Researcher: The target is a HEPN domain-containing protein from Ignisphaera aggregans. Its site is mostly helical, and the design is a 68-residue minibinder.

Target: MNLVSSLNFTHTPREELEALLNIALLQDLGEPLKAIFLYTYVEKISAEVIEVSGERKLRRLLCRMSSKRRVGRALAILRREGALSEDEYRELKRAFRALRCVRNSFLHRVCNEECPAISFSDIVNAVQLYTSRTREYISKMLISWSTV

Starting binder: SDEEFREIADELVKALVKAMRALGLDPDEEEVRKILEKAGSFEELINKAVKIFEEILDFGFERWKESN

Structure prediction before any mutation:
Amino acid sequence: MNLVSSLNFTHTPREELEALLNIALLQDLGEPLKAIFLYTYVEKISAEVIEVSGERKLRRLLCRMSSKRRVGRALAILRREGALSEDEYRELKRAFRALRCVRNSFLHRVCNEECPAISFSDIVNAVQLYTSRTREYISKMLISWSTV
Amino acid sequence: SDEEFREIADELVKALVKAMRALGLDPDEEEVRKILEKAGSFEELINKAVKIFEEILDFGFERWKESN
């Protein structure tokens, strides 16, 4: 049962990818719980990158991919297509490794001292960059799929 | 602990309701709470909360795609 699809609308909302990120960031949660929602967001947007890329093999594998592989493939696509500079690609990879580390440490209720030394605010900045670059890419791809 | 579990569950309910309201939905907080309170473990609690958040994200993303 999909809870959200069963709800009644009280007014007509307006939606943007950045608005979805802000929803996750506006939740009054401690950093471990917030990391869970931020990584969920990164996973979902990564899946959308793969979907719009037109790579049929990856699209068929989406539901079988681990979240780590899904995010990694999306980053590789964005770099290959010029949506990320090499520096941005490396920054995002490091930040998302740290984000996943924080999430996994909390989910398994262990302290993981092997997490990359990146501040949570830098992780948030990286997610914002990813949002901006994926929005640019997805919009570009949706336009290119239109028939001339 | 039971206290930690209940505290985290309450935080998650409030966060998810706030997220749905920010999208203009009208969630029933008690319905969300009932879903999360069915969890029998910390991991199950988190998984249920993530699933609801994924539904929220799916709704928002589809609306964004439709506006393009």
């Amino acid at each position: 049962m999909n809870l959200v699809s069963s709800l009644n609308f009280t007014h007509t909302p307006r939606e943007e990818l950045e608005a979805l990120l802000n929803i996750a960031l506006l939740q009054d949660l401690g950093e471990p719980l917030k990391a869970i929602f931020l990584y969920t967001y990164v996973e979902k947007i990564s899946a959308e990158v793969i979907e719009v890329s037109g790579e049929r093999k990856l699209r068929r594998l989406l539901c079988r991919m681990s979240s780590k592989r899904r995010v990694g493939r999306a980053l590789a696509i964005l770099r290959r297509e010029g949506a990320l500079s090499e520096d941005e690609y490396r920054e995002l990879k490091r930040a998302f490794r740290a984000l996943r580390c924080v999430r996994n440490s909390f989910l398994h209720r262990v302290c993981n001292e092997e997490c990359p030394a990146i501040s949570f605010s830098d992780i948030v900045n990286a997610v914002q960059l990813y949002t901006s670059r994926t929005r640019e890419y997805i919009s570009k791809m949706l336009i290119s799929w239109s028939t001339v | 602990s039971d206290e930690e579990f209940r505290e985290i569950a309450d935080e998650l309910v409030k966060a998810l309701v706030k997220a749905m309201r920010a999208l203009g939905l009208d969630p029933d907080e008690e319905e969300v709470r009932k879903i999360l309170e069915k969890a029998g473990s910390f991991e199950e609690l988190i998984n249920k909360a993530v699933k609801i958040f994924e539904e929220i994200l799916d709704f928002g993303f589809e609306r964004w795609k439709e506006s393009n």

Modeller: Every structure and binding outcome here comes from computation, not experiment.

Researcher: Binder A15 touches target Q27 and L29, while I56 grazes target V4 and L20. What do A15P and I56F do?

Modeller: Predicted binding is much weaker. P15 meets target L26 and L29, and F56 meets target L3. Proline may distort the binder's first helix, which loses contacts elsewhere.

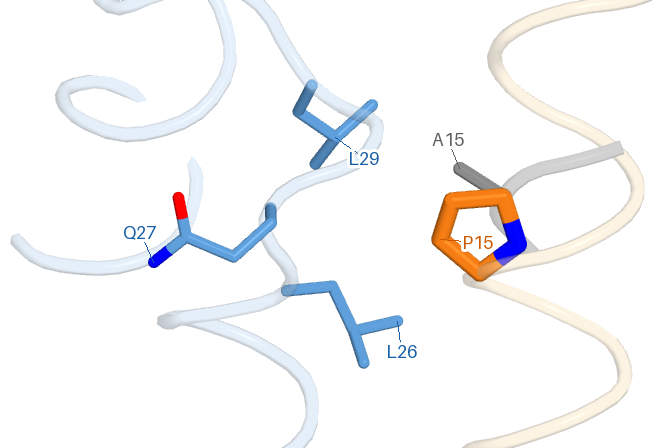
A15P beside target L26, Q27 and L29, with the old side chain gray, the new orange and the target blue. The close-ups each come from a single predicted structure, whose polar contacts are dashed; the text goes by what most predictions agree on, which may be fewer bonds.

Researcher: And L12D with L57A? L12 touches target F37, and L57 sits against target L20, T40, Y41 and K44.

Modeller: The variant badly underperforms in silico. No reliable pose emerges, plausibly because both leucines covered hydrophobic surface.

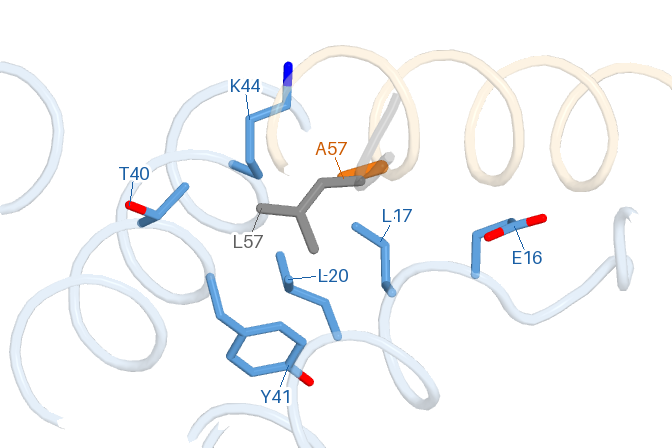
L57A beside target L20, T40, Y41 and K44.

Researcher: What about L12Y with K18Y? K18 skims target L26 and D28.

Modeller: Predicted affinity is far lower. Y12 leaves target F37 for L33 and F106, and Y18 finds no stable partner. Tyrosine may be too bulky for leucine's place.

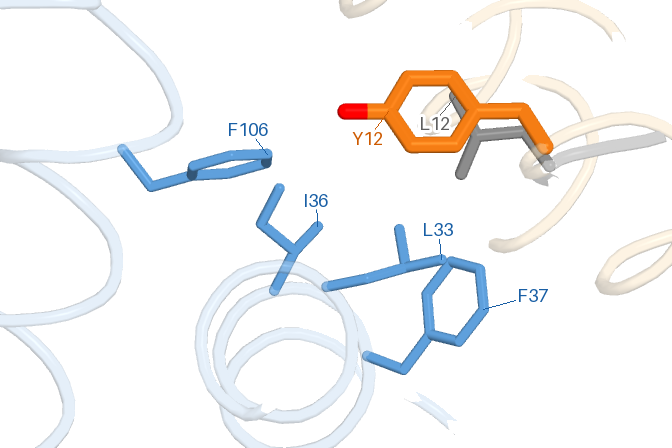
L12Y beside target L33, F37 and F106.

Researcher: How do E11K, A15F and W64F fare? E11 grazes target L29 and L33, A15 meets target Q27 and L29, and W64 touches target L17, R135 and I138.

Modeller: The modelled interface improves, making this the best design so far. F15 adds target I23, A24 and F37, K11 brushes the target loop around D28, and F64 retains target R135 and I138. The ring at 15 probably fills space alanine left empty, though no substitution is isolated.

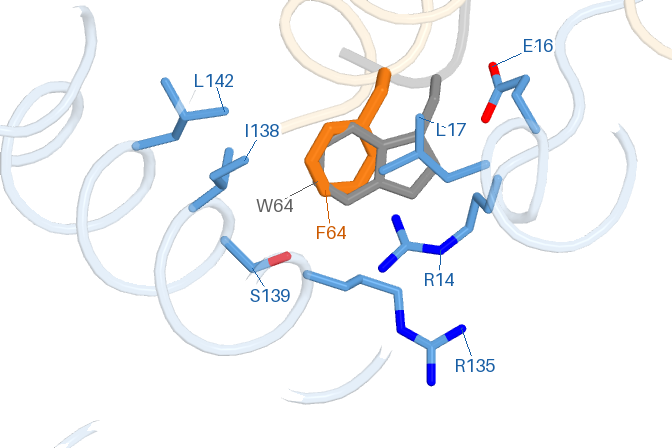
W64F beside target L17, R135 and I138.

Researcher: From there, what about F15L, F53V and E54D? F53 touches target F37 and T40, and E54 touches target T40 and K44.

Modeller: This is a far poorer predicted binder, without a dependable pose. Shrinking both rings may hollow out the interface around target F37.

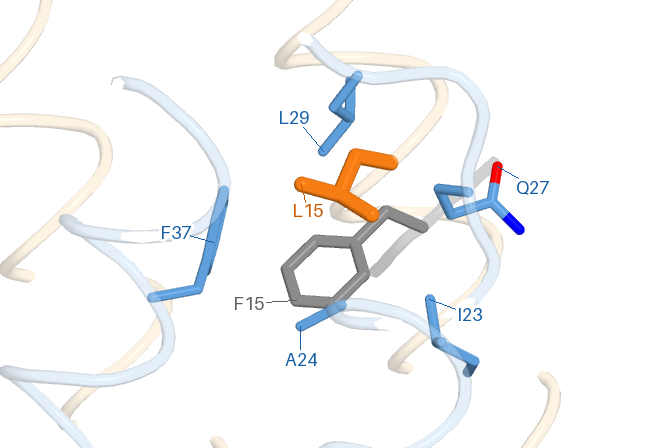
F15L beside target I23, A24 and F37.

Researcher: And F61D with N68Y? F61 lies against target L17, K44, I45 and E48, and N68 against target L142.

Modeller: Predicted binding is weaker. Y68 adds target I143 and a hydrogen bond to target S139, but D61 sits near target E48. Repulsion and lost hydrophobic contact probably outweigh the gain.

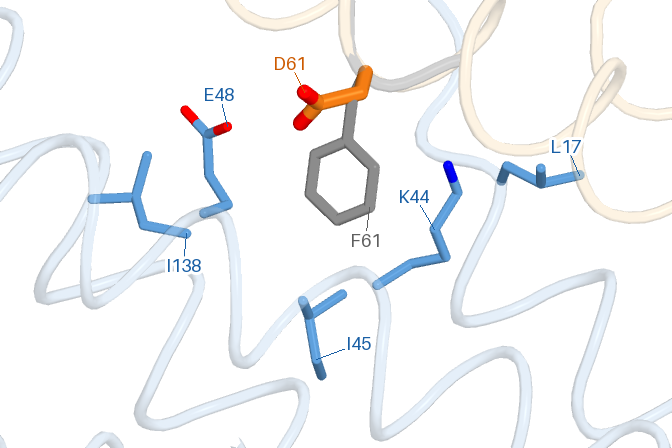
F61D beside target L17, K44 and E48.

Researcher: What of F53L, L57M and F64M, which face target F37, Y41 and I138 respectively?

Modeller: The modelled interface deteriorates. L53 keeps its partners, but M57 loses target T40, and M64 only grazes target E15 and I138. Flexible methionines may fit less snugly.

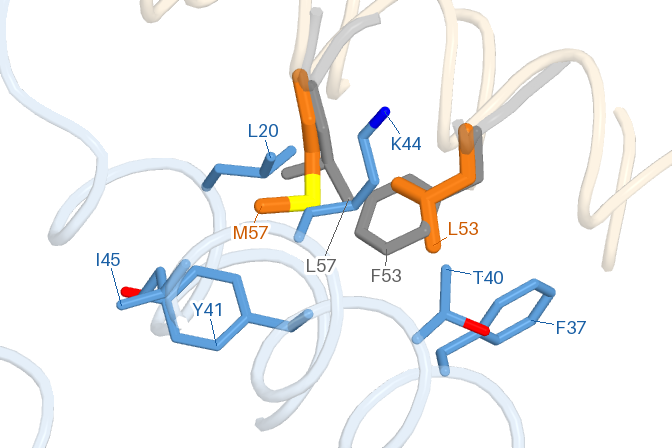
L57M and F53L beside target L20, F37, T40 and Y41.

Researcher: And K11Q, near target D28, with F53I, on target F37 and T40?

Modeller: Predicted affinity is much lower. Q11 touches target L33 and I53 keeps its partners, yet binder L12 and A49 lose target F37. The ring at 53 may support neighbouring contacts.

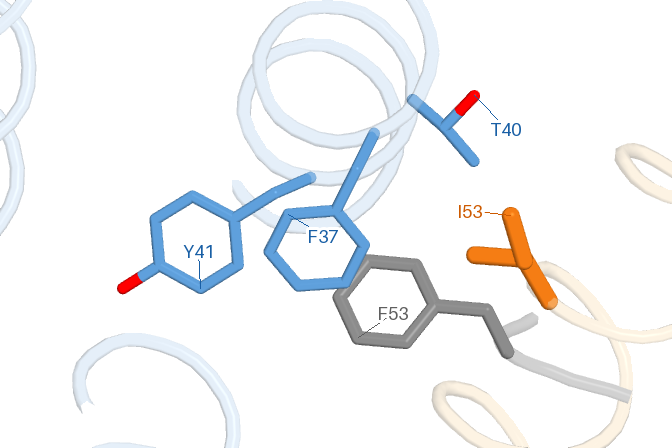
F53I beside target F37, T40 and Y41.

Researcher: What about F53V with A22G and G60Y? A22 skims target A19 and I23, and G60 skims target E16.

Modeller: It underperforms in silico. G22 makes a backbone hydrogen bond with target E15, Y60 reaches target L17, and V53 retains target F37 and T40. Nearby binder residues lose contacts, suggesting a less well seated third helix.

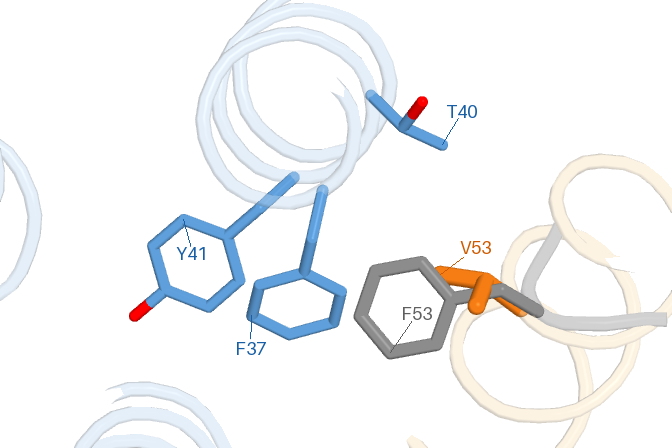
F53V beside target F37, T40 and Y41.

Researcher: How about L12D with F53L? Both original residues touch target F37.

Modeller: Predicted binding is far weaker. The binder shifts, D12 moves to target L33, and L53 loses target T40. A carboxylate probably suits this hydrophobic patch poorly.

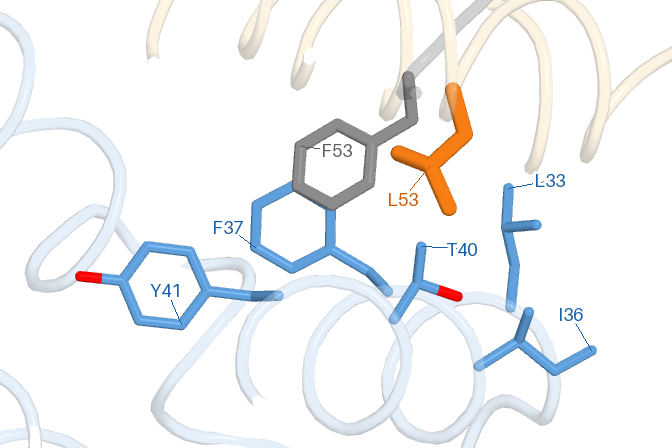
F53L beside target L33, F37 and T40.

Researcher: And F15L and F53L, around target F37, with G24P? The backbone of G24 hydrogen-bonds to target T10.

Modeller: That gives a poorer predicted binder. L15 keeps only target A24 and F37, P24 loses the hydrogen bonding, and L53 holds its partners. Leucine seemingly lacks phenylalanine's reach at 15.

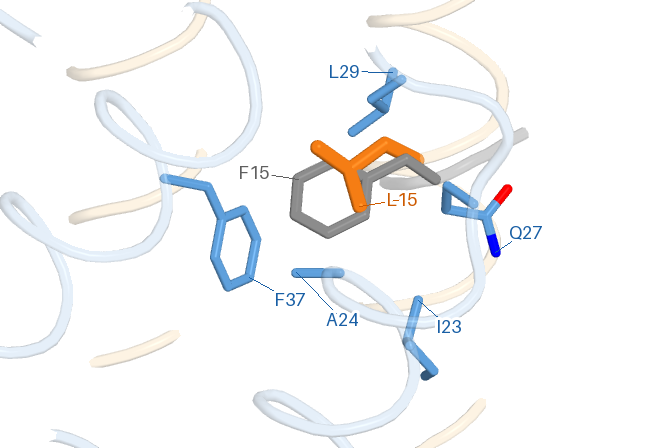
F15L beside target I23, A24, L29 and F37.

Researcher: What if G24L comes with D58A and F59L? D58 forms a salt bridge with target K44, and F59 touches target V4 and F9.

Modeller: Predicted affinity is about the same, so these are not kept. L24 meets target F9, the salt bridge disappears, and L59 has no lasting contact. The old interactions may be dispensable, or offset by new ones.

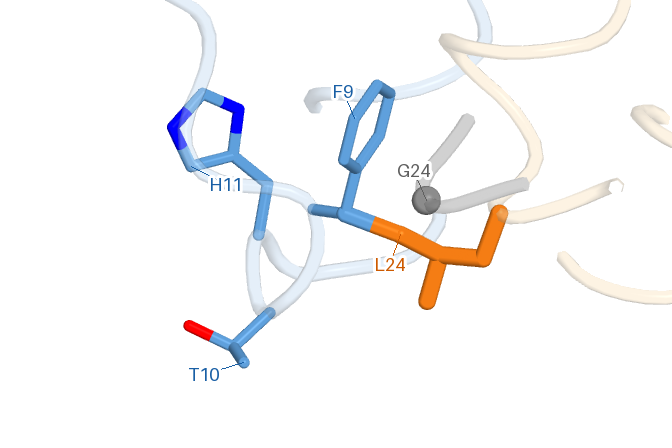
G24L beside target F9, T10 and H11.

Researcher: And I46L, V50A and E54D? I46 touches target I36, V50 target F37, and E54 target T40 and K44.

Modeller: The modelled interface deteriorates sharply. L46 adds target F106 and L107, and D54 pairs with target K44, gains that don't explain the result. A50 only brushes target F37, so lost coverage there may matter.

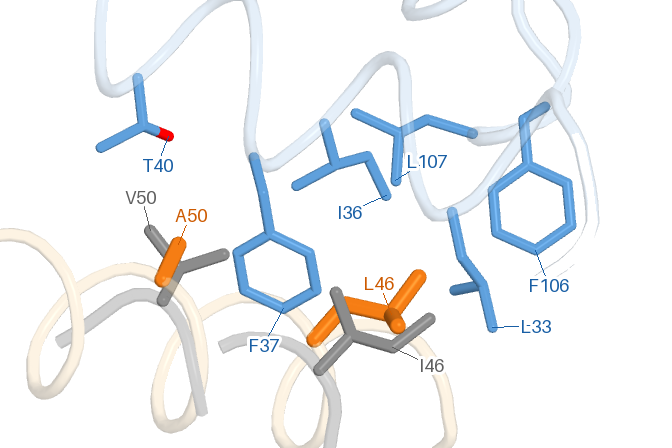
I46L and V50A beside target I36, F37, F106 and L107.

Researcher: What about F15T with I35V and K65I? I35 touches target L3, while K65 touches target L142 and forms a salt bridge with target E48.

Modeller: Predicted affinity is lower. T15 retains only target L29 and F37, V35 disengages, and I65 keeps target L142 without the bridge. Any of these losses could contribute.

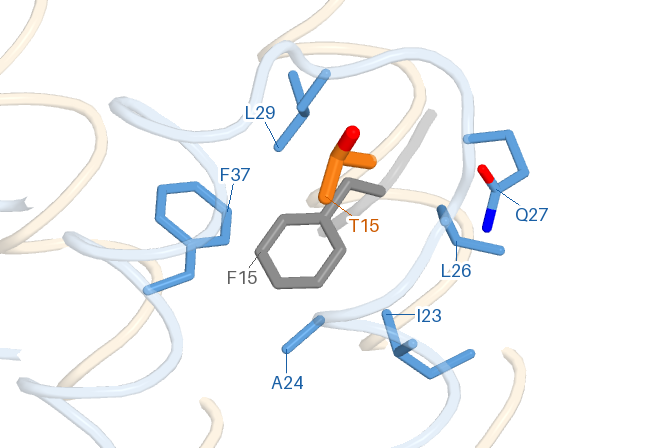
F15T beside target I23, L29 and F37.

Researcher: And F61L, between target L17 and E48, with N68V, on target L142?

Modeller: Predicted binding is stronger, and this becomes the best design so far. L61 keeps target L17 and K44, while V68 touches target S139, L142 and I143. Valine may extend the hydrophobic contact while leucine preserves enough at 61, but their effects are not separated.

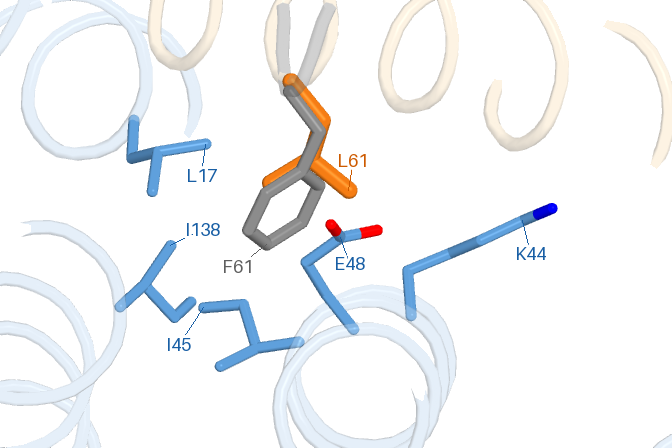
F61L beside target L17, K44 and E48.

Researcher: On that design, what do E54K and L57I do? Both original residues touch target T40 and K44.

Modeller: Predicted binding is essentially unchanged, and neither is carried forward. K54 keeps target T40, and I57 loses target L20 but holds T40, Y41 and K44. Isoleucine apparently stands in adequately.

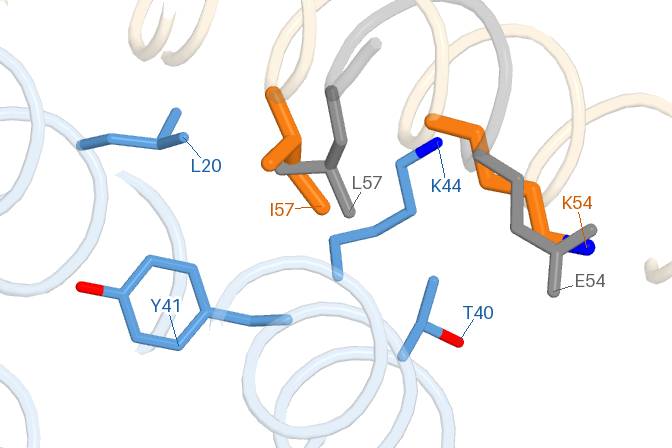
L57I and E54K beside target L20, T40, Y41 and K44.

Researcher: How about I46W, L57M and K65N, at contacts with target I36, T40 and E48 respectively?

Modeller: The variant strongly underperforms in silico. W46 trades target I36 for F106, M57 loses target T40, and N65 replaces the salt bridge with a hydrogen bond. Tryptophan may crowd binder F42, which loses target F106.

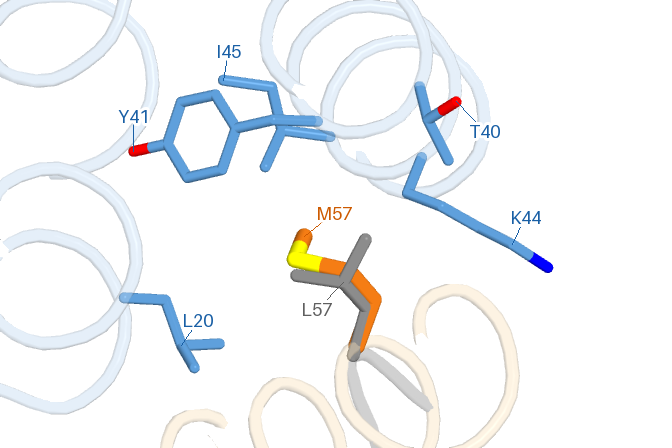
L57M beside target L20, T40, Y41 and K44.

Researcher: And E43K with R63H? E43 has no consistent partner, and R63 grazes target E16.

Modeller: The modelled interface holds level, and neither is retained. K43 stays unengaged and H63 only skims the target around P13, suggesting both positions are peripheral.

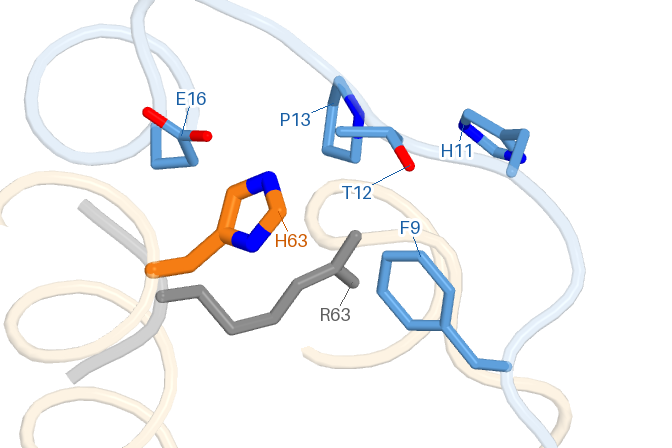
R63H beside target F9, P13 and E16.

Researcher: What about R21N, F53D and L57M? R21 makes no regular contact, while F53 and L57 cover target F37, T40 and L20 between them.

Modeller: This is a much poorer predicted binder. N21 remains free, the pose moves, D53 loses target T40, and M57 loses target L20 and T40. Placing a charge against target F37 is probably costly.

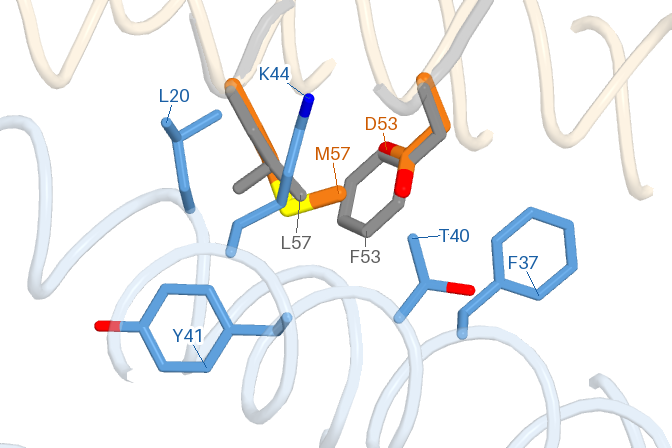
L57M and F53D beside target L20, F37, T40 and K44.

Researcher: Which design is best overall?

Modeller: The one carrying E11K, A15F, F61L, W64F and N68V. Its predicted binding is far stronger than the starting design's, and its interface is modelled with confidence.

Final binder: SDEEFREIADKLVKFLVKAMRALGLDPDEEEVRKILEKAGSFEELINKAVKIFEEILDFGLERFKESV

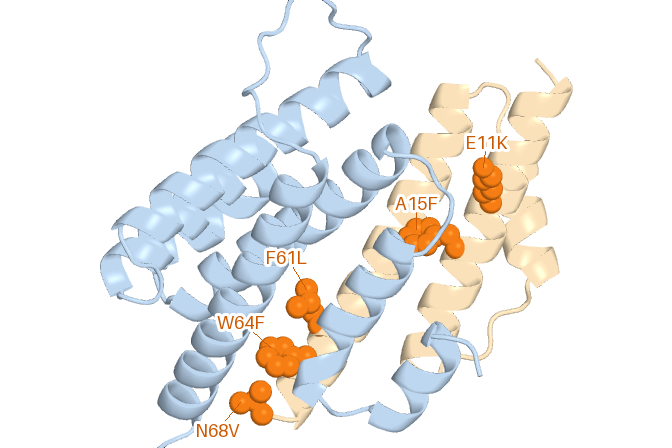
The final complex, with the target pale blue, the binder pale orange and side chains that differ from the start as orange spheres.

Researcher: What does this target want from a binder?

Modeller: The predictions favor hydrophobic cover around target F37, with leucine at binder position 12 and phenylalanines at 15 and 53, flanked by binder I46 on target I36. They favor leucine or isoleucine at 57, against target T40 and Y41. Further along, binder L61, F64 and V68 cover target L17, I138, L142 and I143.

Binder K11, D58 and K65 form salt bridges with target D28, K44 and E48 respectively, though the bridge from 58 appears dispensable.

Because substitutions came in groups, individual preferences remain inferences. The predictions disfavor variants with aspartate at binder positions 12, 53 or 61, proline at 15, smaller side chains at 15 or 53, large aromatics at 12 or 46, or methionine at 57.